Researcher: Which surface of the target does this binder cover?

Modeller: A patch on TsaE, a tRNA threonylcarbamoyladenosine biosynthesis protein from Oscillospiraceae, where loops bearing a phenylalanine, a tyrosine and an arginine adjoin an aromatic stretch of helix. All structures and binding effects here are computed, not measured.

Researcher: The target sequence is: MLRIETNSPEETRKAGKDFSKTLSPGAILALSGDLGCGKTEFVKGAADCFGGGDMVTSPTFALVNEYPGTVPVYHFDVYRLENPDPALCDWMDDYLFGDGICLIEWADNVRAVLPENTIWIYFKKDPARGENFREIIIC

The starting minibinder, of 73 residues, is: PRRYSREELRRILLRYMRDAEEVYRFIVEVLRRYGATPEELAEVERYYREREPSMEELLIFGERILQRVMARR

Co-folded model of the target and the binder:
């Protein structure tokens, strides 16, 4: 378990980049936390590590964005897929068991279809510690 | 293992919605959470009601509005 505190979007982006340096192709990161808790900034950092971090946009209406690089980054948003029939999620296997890095926003929605070696990352705000404060727990 | 086009992924996402009204409600819900203005929400409503788009056309339109909302942040 790794615990990181950040105090700006830039620090959260750097945390994503620094952590992603430790990853191998095929890694799966499940990002859990409310809207605005830093998930997308973390994804920008991860993409900085492997490809075009400036290309990162929300895949909420596109399900998955791919960011090219020496290792492709697959950025999922499964907000709409709350408690899906596992048979409807077979398409995810092509990414999850591929050779890219998967970063999955709202991953709690698809927990049942994620493999055991998935890295769970929890994002929290704490207004008492400042509006830009984020706590990032990597399990 | 197969990779999917953006069009294929949109169609996969649309399997989780029954019709254009449900797509419209989903778009509005997401846009509100990201802080869309009343004018941006009205823009989506006008498109939905006046152009009578397909589910896929509506989702693409919603994505364009979301990108504007997020670029402002």

How do they meet?

Modeller: The binder's opening loop and first helix cover target Leu63, Trp91 and Tyr95. Its first, second and fourth helices surround target Phe61, and the second also lies against target Tyr79 and Arg80. Mutations are always in the binder, and each variant is compared with the parent sequence, the best design so far.

Researcher: Take R3L, L13Q and F26V. Arg3 touches target Tyr74, while Leu13 and Phe26 both contact target Phe61 and Arg80. Is this variant a stronger binder or a weaker one?

Modeller: A far weaker one, by prediction. Leu3 adds target Tyr95, but Gln13 loses target Arg80, the only partner Val26 keeps. A polar residue and a smaller one probably thin the central packing.

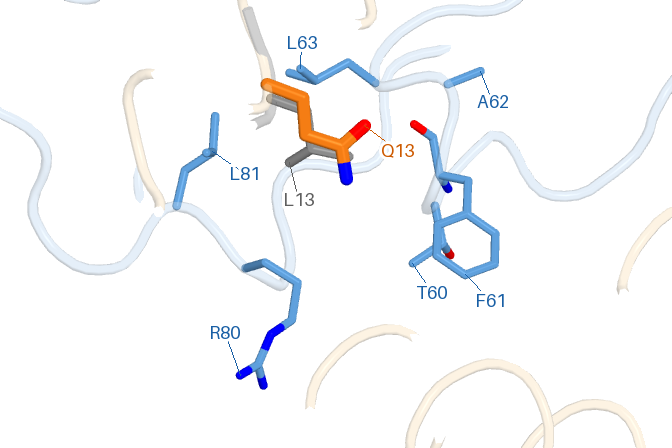
L13Q, with the old side chain gray, the new one orange, and target residues including Phe61, Leu63 and Arg80 blue. Throughout, dashed lines are the polar contacts of just the one model drawn; only those that persist from model to model count as bonds in the text.

Researcher: Ile12 rests on target Leu63 and Trp91, Leu13 on target Phe61, Leu63 and Arg80, and Val30 on target Thr60 and Phe61. Do I12T, L13F and V30G render the binder less effective?

Modeller: Yes, less effective in the prediction. Thr12 keeps its partners, but Phe13 leaves target Phe61 and Gly30 only grazes it. Poorer enclosure of that ring may be the cost.

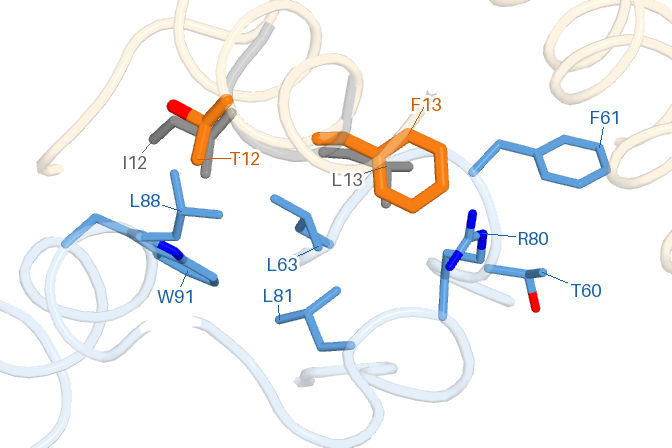
L13F and I12T beside target Phe61, Leu63, Arg80 and Trp91.

Researcher: Do I12L and L13F at those same first-helix sites make a better binder when joined by I27E, where Ile27 touches target Phe61?

Modeller: No, a worse one is predicted. Leu12 loses target Leu63, while Phe13 keeps leucine's partners. Glu27 still meets target Phe61, plausibly a poor setting for a charge.

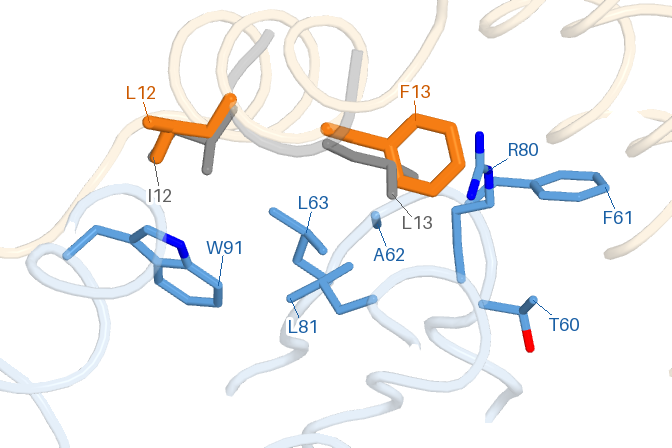
L13F and I12L near target Phe61, Leu63 and Trp91.

Researcher: Arg3 contacts target Tyr74, and Glu29 hydrogen-bonds to target Tyr79. Tyr16 lies against target Leu81, Pro84 and Leu88, with a backbone hydrogen bond to target Arg80. Are R3W, Y16M and E29M a help, a hindrance or neither?

Modeller: A large predicted hindrance. The binder cannot be placed reliably, so there are no new contacts to read. Losing the ring at 16 or the polar group at 29 might contribute.

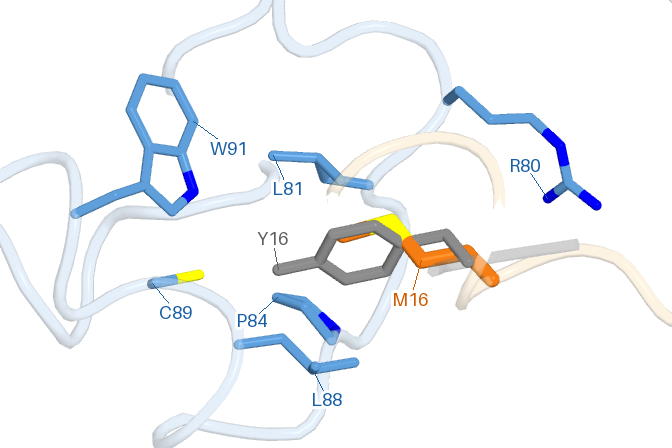
Y16M with target Arg80, Leu81, Pro84 and Leu88.

Researcher: Arg15, in the first helix, has no lasting target contact, and Met17, in the following loop, leans on target Arg80. With R15V and M17F, is binding stronger or weaker?

Modeller: Stronger, as modelled, so this becomes the parent sequence. Val15 brushes target Leu88, and Phe17 lies on target Arg80. An aromatic ring may suit arginine's flat, charged group, but the two mutations cannot be credited separately.

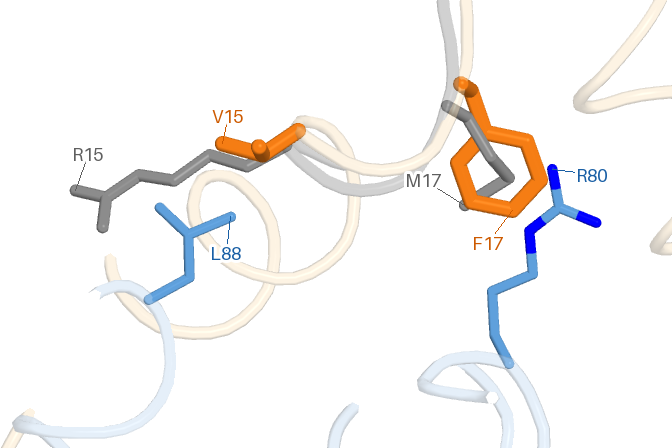
M17F and R15V with target Arg80 and Leu88.

Researcher: Leu9 sits against target Val64 and Trp91, Glu22 forms a salt bridge with target Arg80, and Leu59 touches target Phe61. Do L9E, E22K and L59F make the binder less effective?

Modeller: Yes, it is predicted to be much less effective, with no dependable bound arrangement. Likely liabilities are a carboxylate in a greasy patch and a lysine facing arginine's like charge.

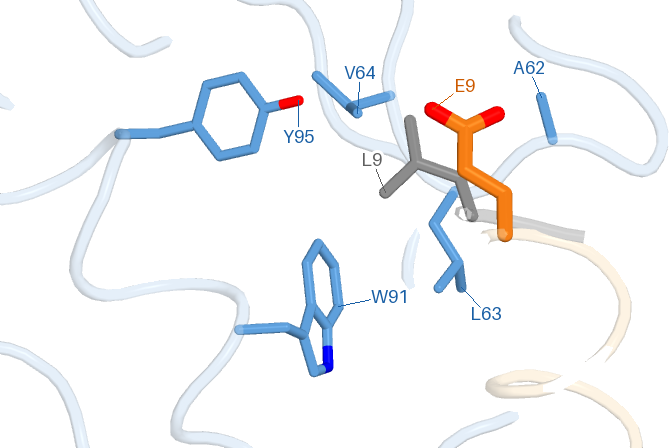
L9E among target Leu63, Val64, Trp91 and Tyr95.

Researcher: Arg6 hydrogen-bonds to target Asn65, Ile12 meets target Leu63 and Trp91, and Phe26 contacts target Phe61, Tyr79 and Arg80. Do R6H, I12V and F26L improve the binder?

Modeller: No, computed binding is far worse. His6 only skims the target. Val12 and Leu26 keep their partners but, being smaller, perhaps fill the space less well, and binder Arg33 no longer rests on target Tyr79.

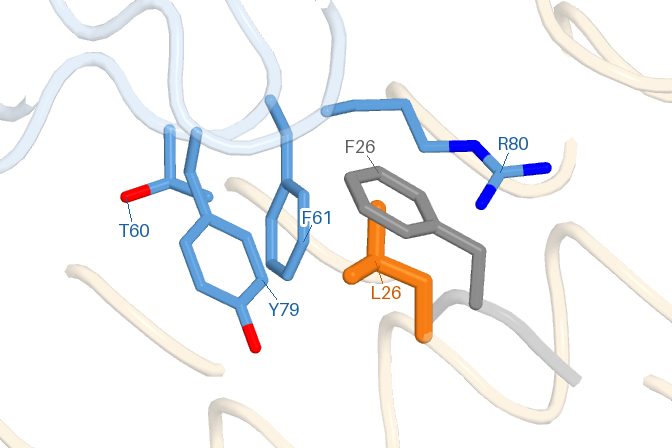
F26L beside target Thr60, Phe61, Tyr79 and Arg80.

Researcher: What is your verdict on L13D and E22D? Leu13 lies among target Phe61, Leu63 and Arg80, and Glu22 pairs with that arginine.

Modeller: A severe hindrance to predicted binding, leaving no trustworthy placement. E22D preserves the charge, so I suspect L13D more, since burying aspartate in place of leucine means stripping away its water.

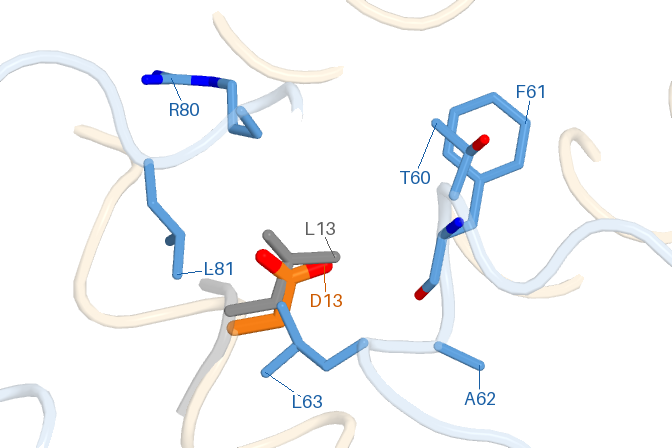
L13D with target Phe61, Leu63 and Arg80.

Researcher: Consider Y16K, F26W and M70I. Tyr16 meets target Arg80, Leu81 and Pro84, Phe26 meets target Phe61, Tyr79 and Arg80, and Met70 meets target Ser58. Stronger or weaker than the parent sequence?

Modeller: Weaker, the prediction says. Lys16 loses the backbone hydrogen bond and target Pro84, Trp26 trades target Tyr79 for Thr60, and Ile70 hardly reaches target Ser58. Each could loosen the fit.

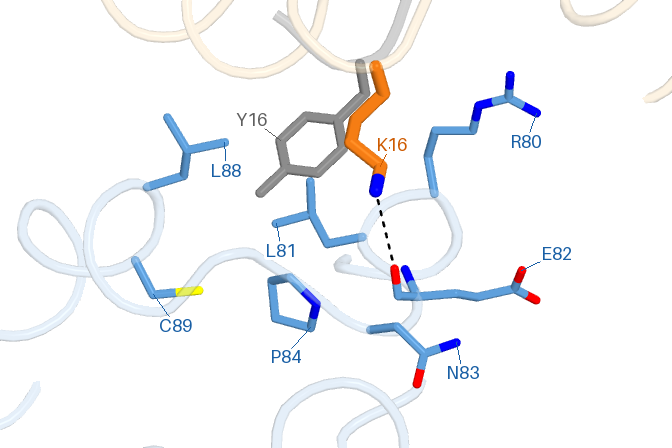
Y16K near target Arg80, Leu81 and Pro84.

Researcher: Binder Arg10 and Gly62 just graze target Phe61, while Met70 rests on target Ser58. Do R10I, G62L and M70T leave the binder less effective?

Modeller: Yes, far less, as computed. Binder Leu62 now presses on target Phe61, but binder Ile27 loses that ring, and Phe26 loses target Tyr79. Ile10 and Thr70 make no lasting contact. Added bulk at 62 may displace the second helix's packing.

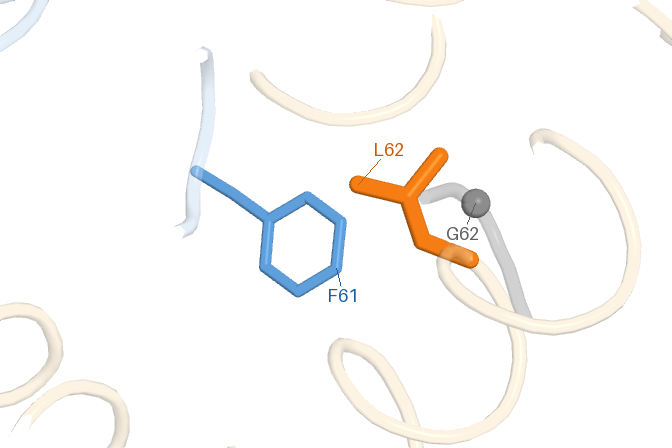
G62L beside target Phe61.

Researcher: In the second helix, Glu22 pairs with target Arg80, Ile27 touches target Phe61, and Val30 touches target Thr60, Phe61 and Tyr79. Do E22D, I27A and V30T make a better binder?

Modeller: Yes, they are predicted to, and all three join the parent sequence. Asp22 keeps the salt bridge, Ala27 and Thr30 still contact target Phe61, and Phe26 regains target Thr60. Compact side chains may let the helix settle closer, though no mutation is isolated. This also strengthens the suspicion of L13D.

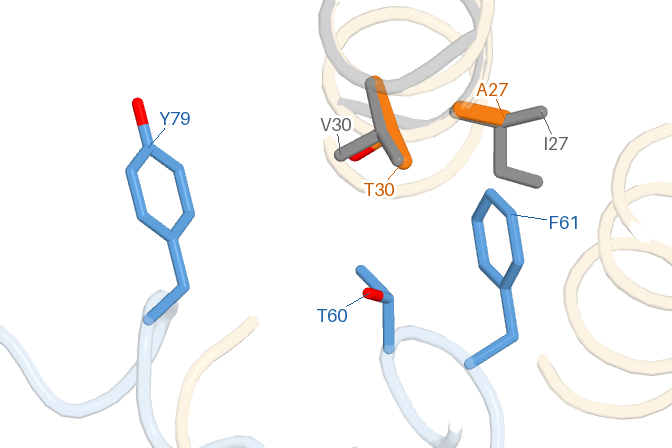
V30T and I27A with target Thr60, Phe61 and Tyr79.

Researcher: Arg3 now forms a salt bridge with target Glu66. Arg10 brushes target Phe61, and binder Glu63 lies against it. Do R3T, R10K and E63P help or hinder?

Modeller: They greatly hinder modelled binding. Thr3 meets target Tyr74 and Tyr95, Lys10 has no stable contact, and Leu13 loses target Arg80. Binder Pro63 still touches target Phe61, but proline lacks a backbone amide hydrogen and may distort the fourth helix.

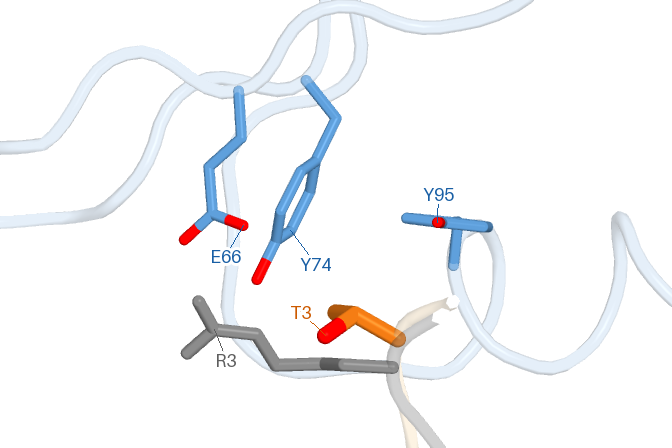
R3T near target Glu66, Tyr74 and Tyr95.

Researcher: R3P and R10L replace those same arginines, and A27Q replaces the alanine against target Phe61. Which describes this variant, stronger or weaker?

Modeller: Much weaker, by prediction. Pro3 contacts target Tyr74, Asp94 and Tyr95, Leu10 makes only glancing contact, and Gln27 stays on target Phe61. Binder Glu29 loses its hydrogen bond to target Tyr79. A longer polar group at 27 may fit poorly, but the contacts don't explain so large a drop.

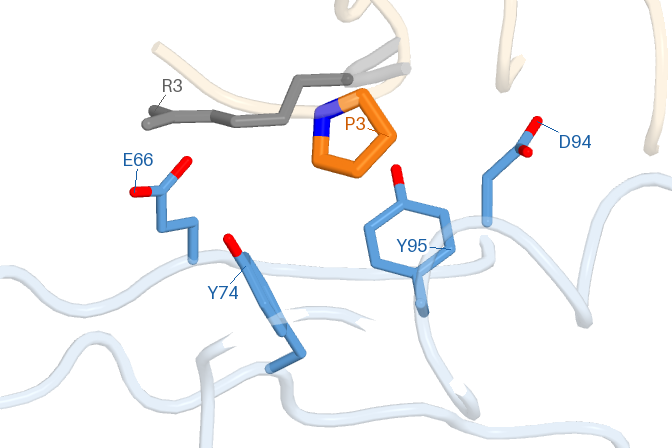
R3P with target Glu66, Tyr74, Asp94 and Tyr95.

Researcher: Arg3 pairs with target Glu66, Arg6 hydrogen-bonds to target Asn65, and Glu7 has no regular target partner. Do R3K, R6A and E7R render the binder less effective?

Modeller: No, more effective in the prediction, and this becomes the parent sequence. Lys3 lies on target Tyr74 and Tyr95, while Ala6 and Arg7 make no lasting contact. Both old polar links seem dispensable, and the contacts leave the gain unexplained.

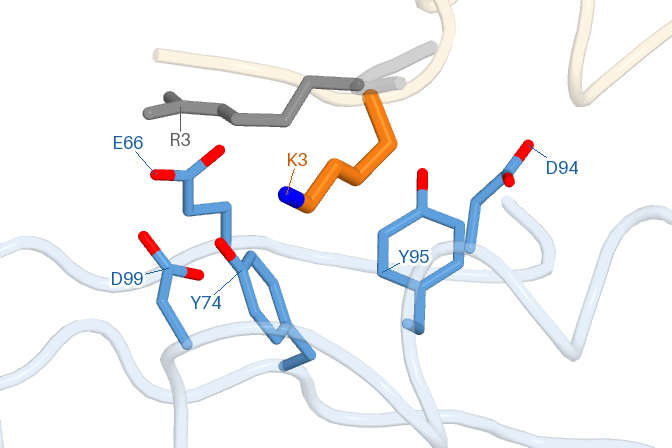
R3K beside target Glu66, Tyr74, Asp94 and Tyr95.

Researcher: Arg2 has no settled target contact, Leu59 rests on target Phe61, and Gln67 grazes target Thr57. Do R2Q, L59E and Q67N give a better binder?

Modeller: No, a much worse one is expected. Gln2 and Asn67 touch the target only lightly, and Leu9 loses target Leu63. Glu59 remains against target Phe61, where its charge is probably costly.

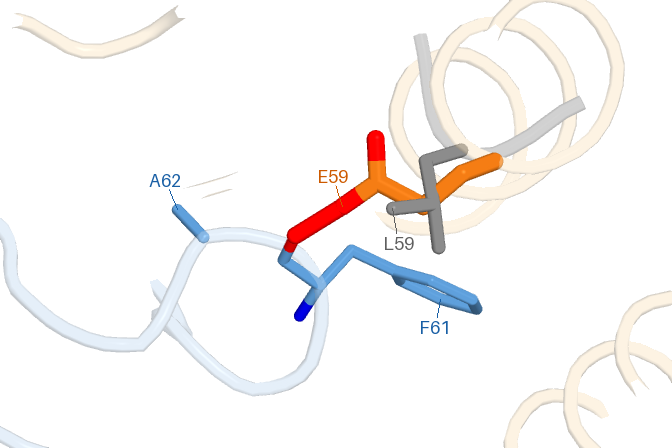
L59E next to target Phe61 and Ala62.

Researcher: Binder Tyr16, Phe17 and Phe26 all contact target Arg80, and Phe26 also covers target Thr60, Phe61 and Tyr79. Your verdict on Y16F, F17M and F26Y?

Modeller: A hindrance, as computed, although Phe16 adds target Leu88, Met17 stays on target Arg80, and Tyr26 hydrogen-bonds to the backbone of target Thr60. The contacts don't account for it. Removing the ring at 17 or burying a hydroxyl at 26 might.

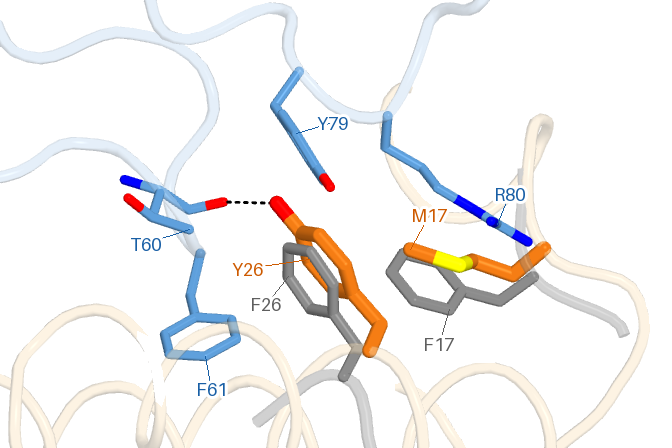
F26Y and F17M with target Thr60, Phe61, Tyr79 and Arg80.

Researcher: Pro1 has no lasting contact, Ile12 meets target Leu63 and Trp91, and Leu59 meets target Phe61. Is the variant with P1K, I12V and L59H stronger or weaker?

Modeller: Far weaker, in predicted terms. Lys1 stays free, Val12 keeps its partners, and His59 adds a hydrogen bond to the backbone of target Phe61. However, Tyr4 loses its backbone hydrogen bond to target Tyr95, and poorer hydrophobic packing at 12 and 59 may add to the cost.

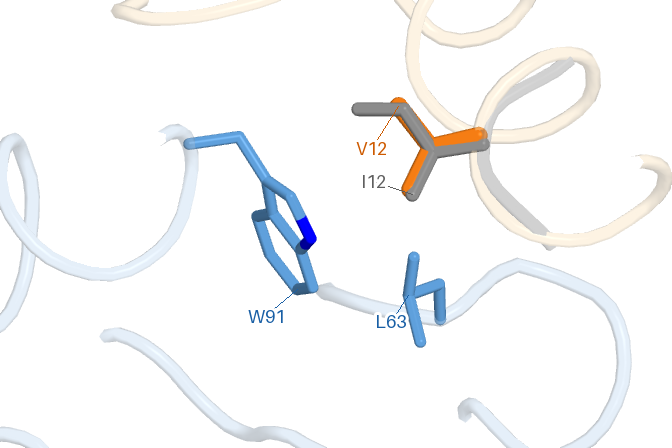
I12V beside target Leu63 and Trp91.

Researcher: Which design is best overall?

Modeller: The one carrying R3K, R6A, E7R, R15V, M17F, E22D, I27A and V30T. It is predicted to bind far better than the start, with a confidently modelled interface.

Its sequence is: PRKYSARELRRILLVYFRDAEDVYRFAVETLRRYGATPEELAEVERYYREREPSMEELLIFGERILQRVMARR

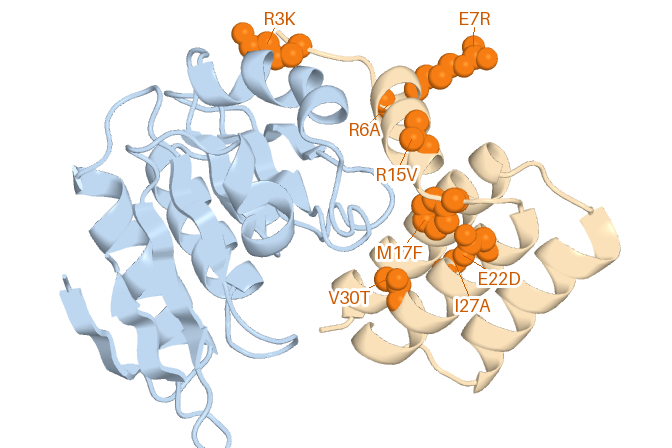
The whole final complex, with the target pale blue, the binder pale orange and side chains that differ from the start as orange spheres.

Researcher: What does this target want from a binder?

Modeller: The predictions favor a largely nonpolar enclosure for target Phe61, built from binder Leu13, Phe26, Leu59 and Leu66, with compact Ala27 and Thr30 and with Glu63 alongside. Around target Arg80 they favor an acid at binder position 22 and the rings of Tyr16, Phe17 and Phe26. Binder Tyr4, Leu9 and Ile12 supply hydrophobic cover for target Trp91 and its neighbours, while binder Arg33, Tyr34 and Met70 cover the region of target Leu35 and Ser58.

They disfavor acids at binder positions 9, 13, 27 and 59, smaller side chains at 12 and 26, bulk at 62 and proline in the fourth helix. Because the mutations come in groups, each of these is an inference. Overall, the predictions favor keeping the packing snug over adding hydrogen bonds, since several variants gain a bond and still fare worse.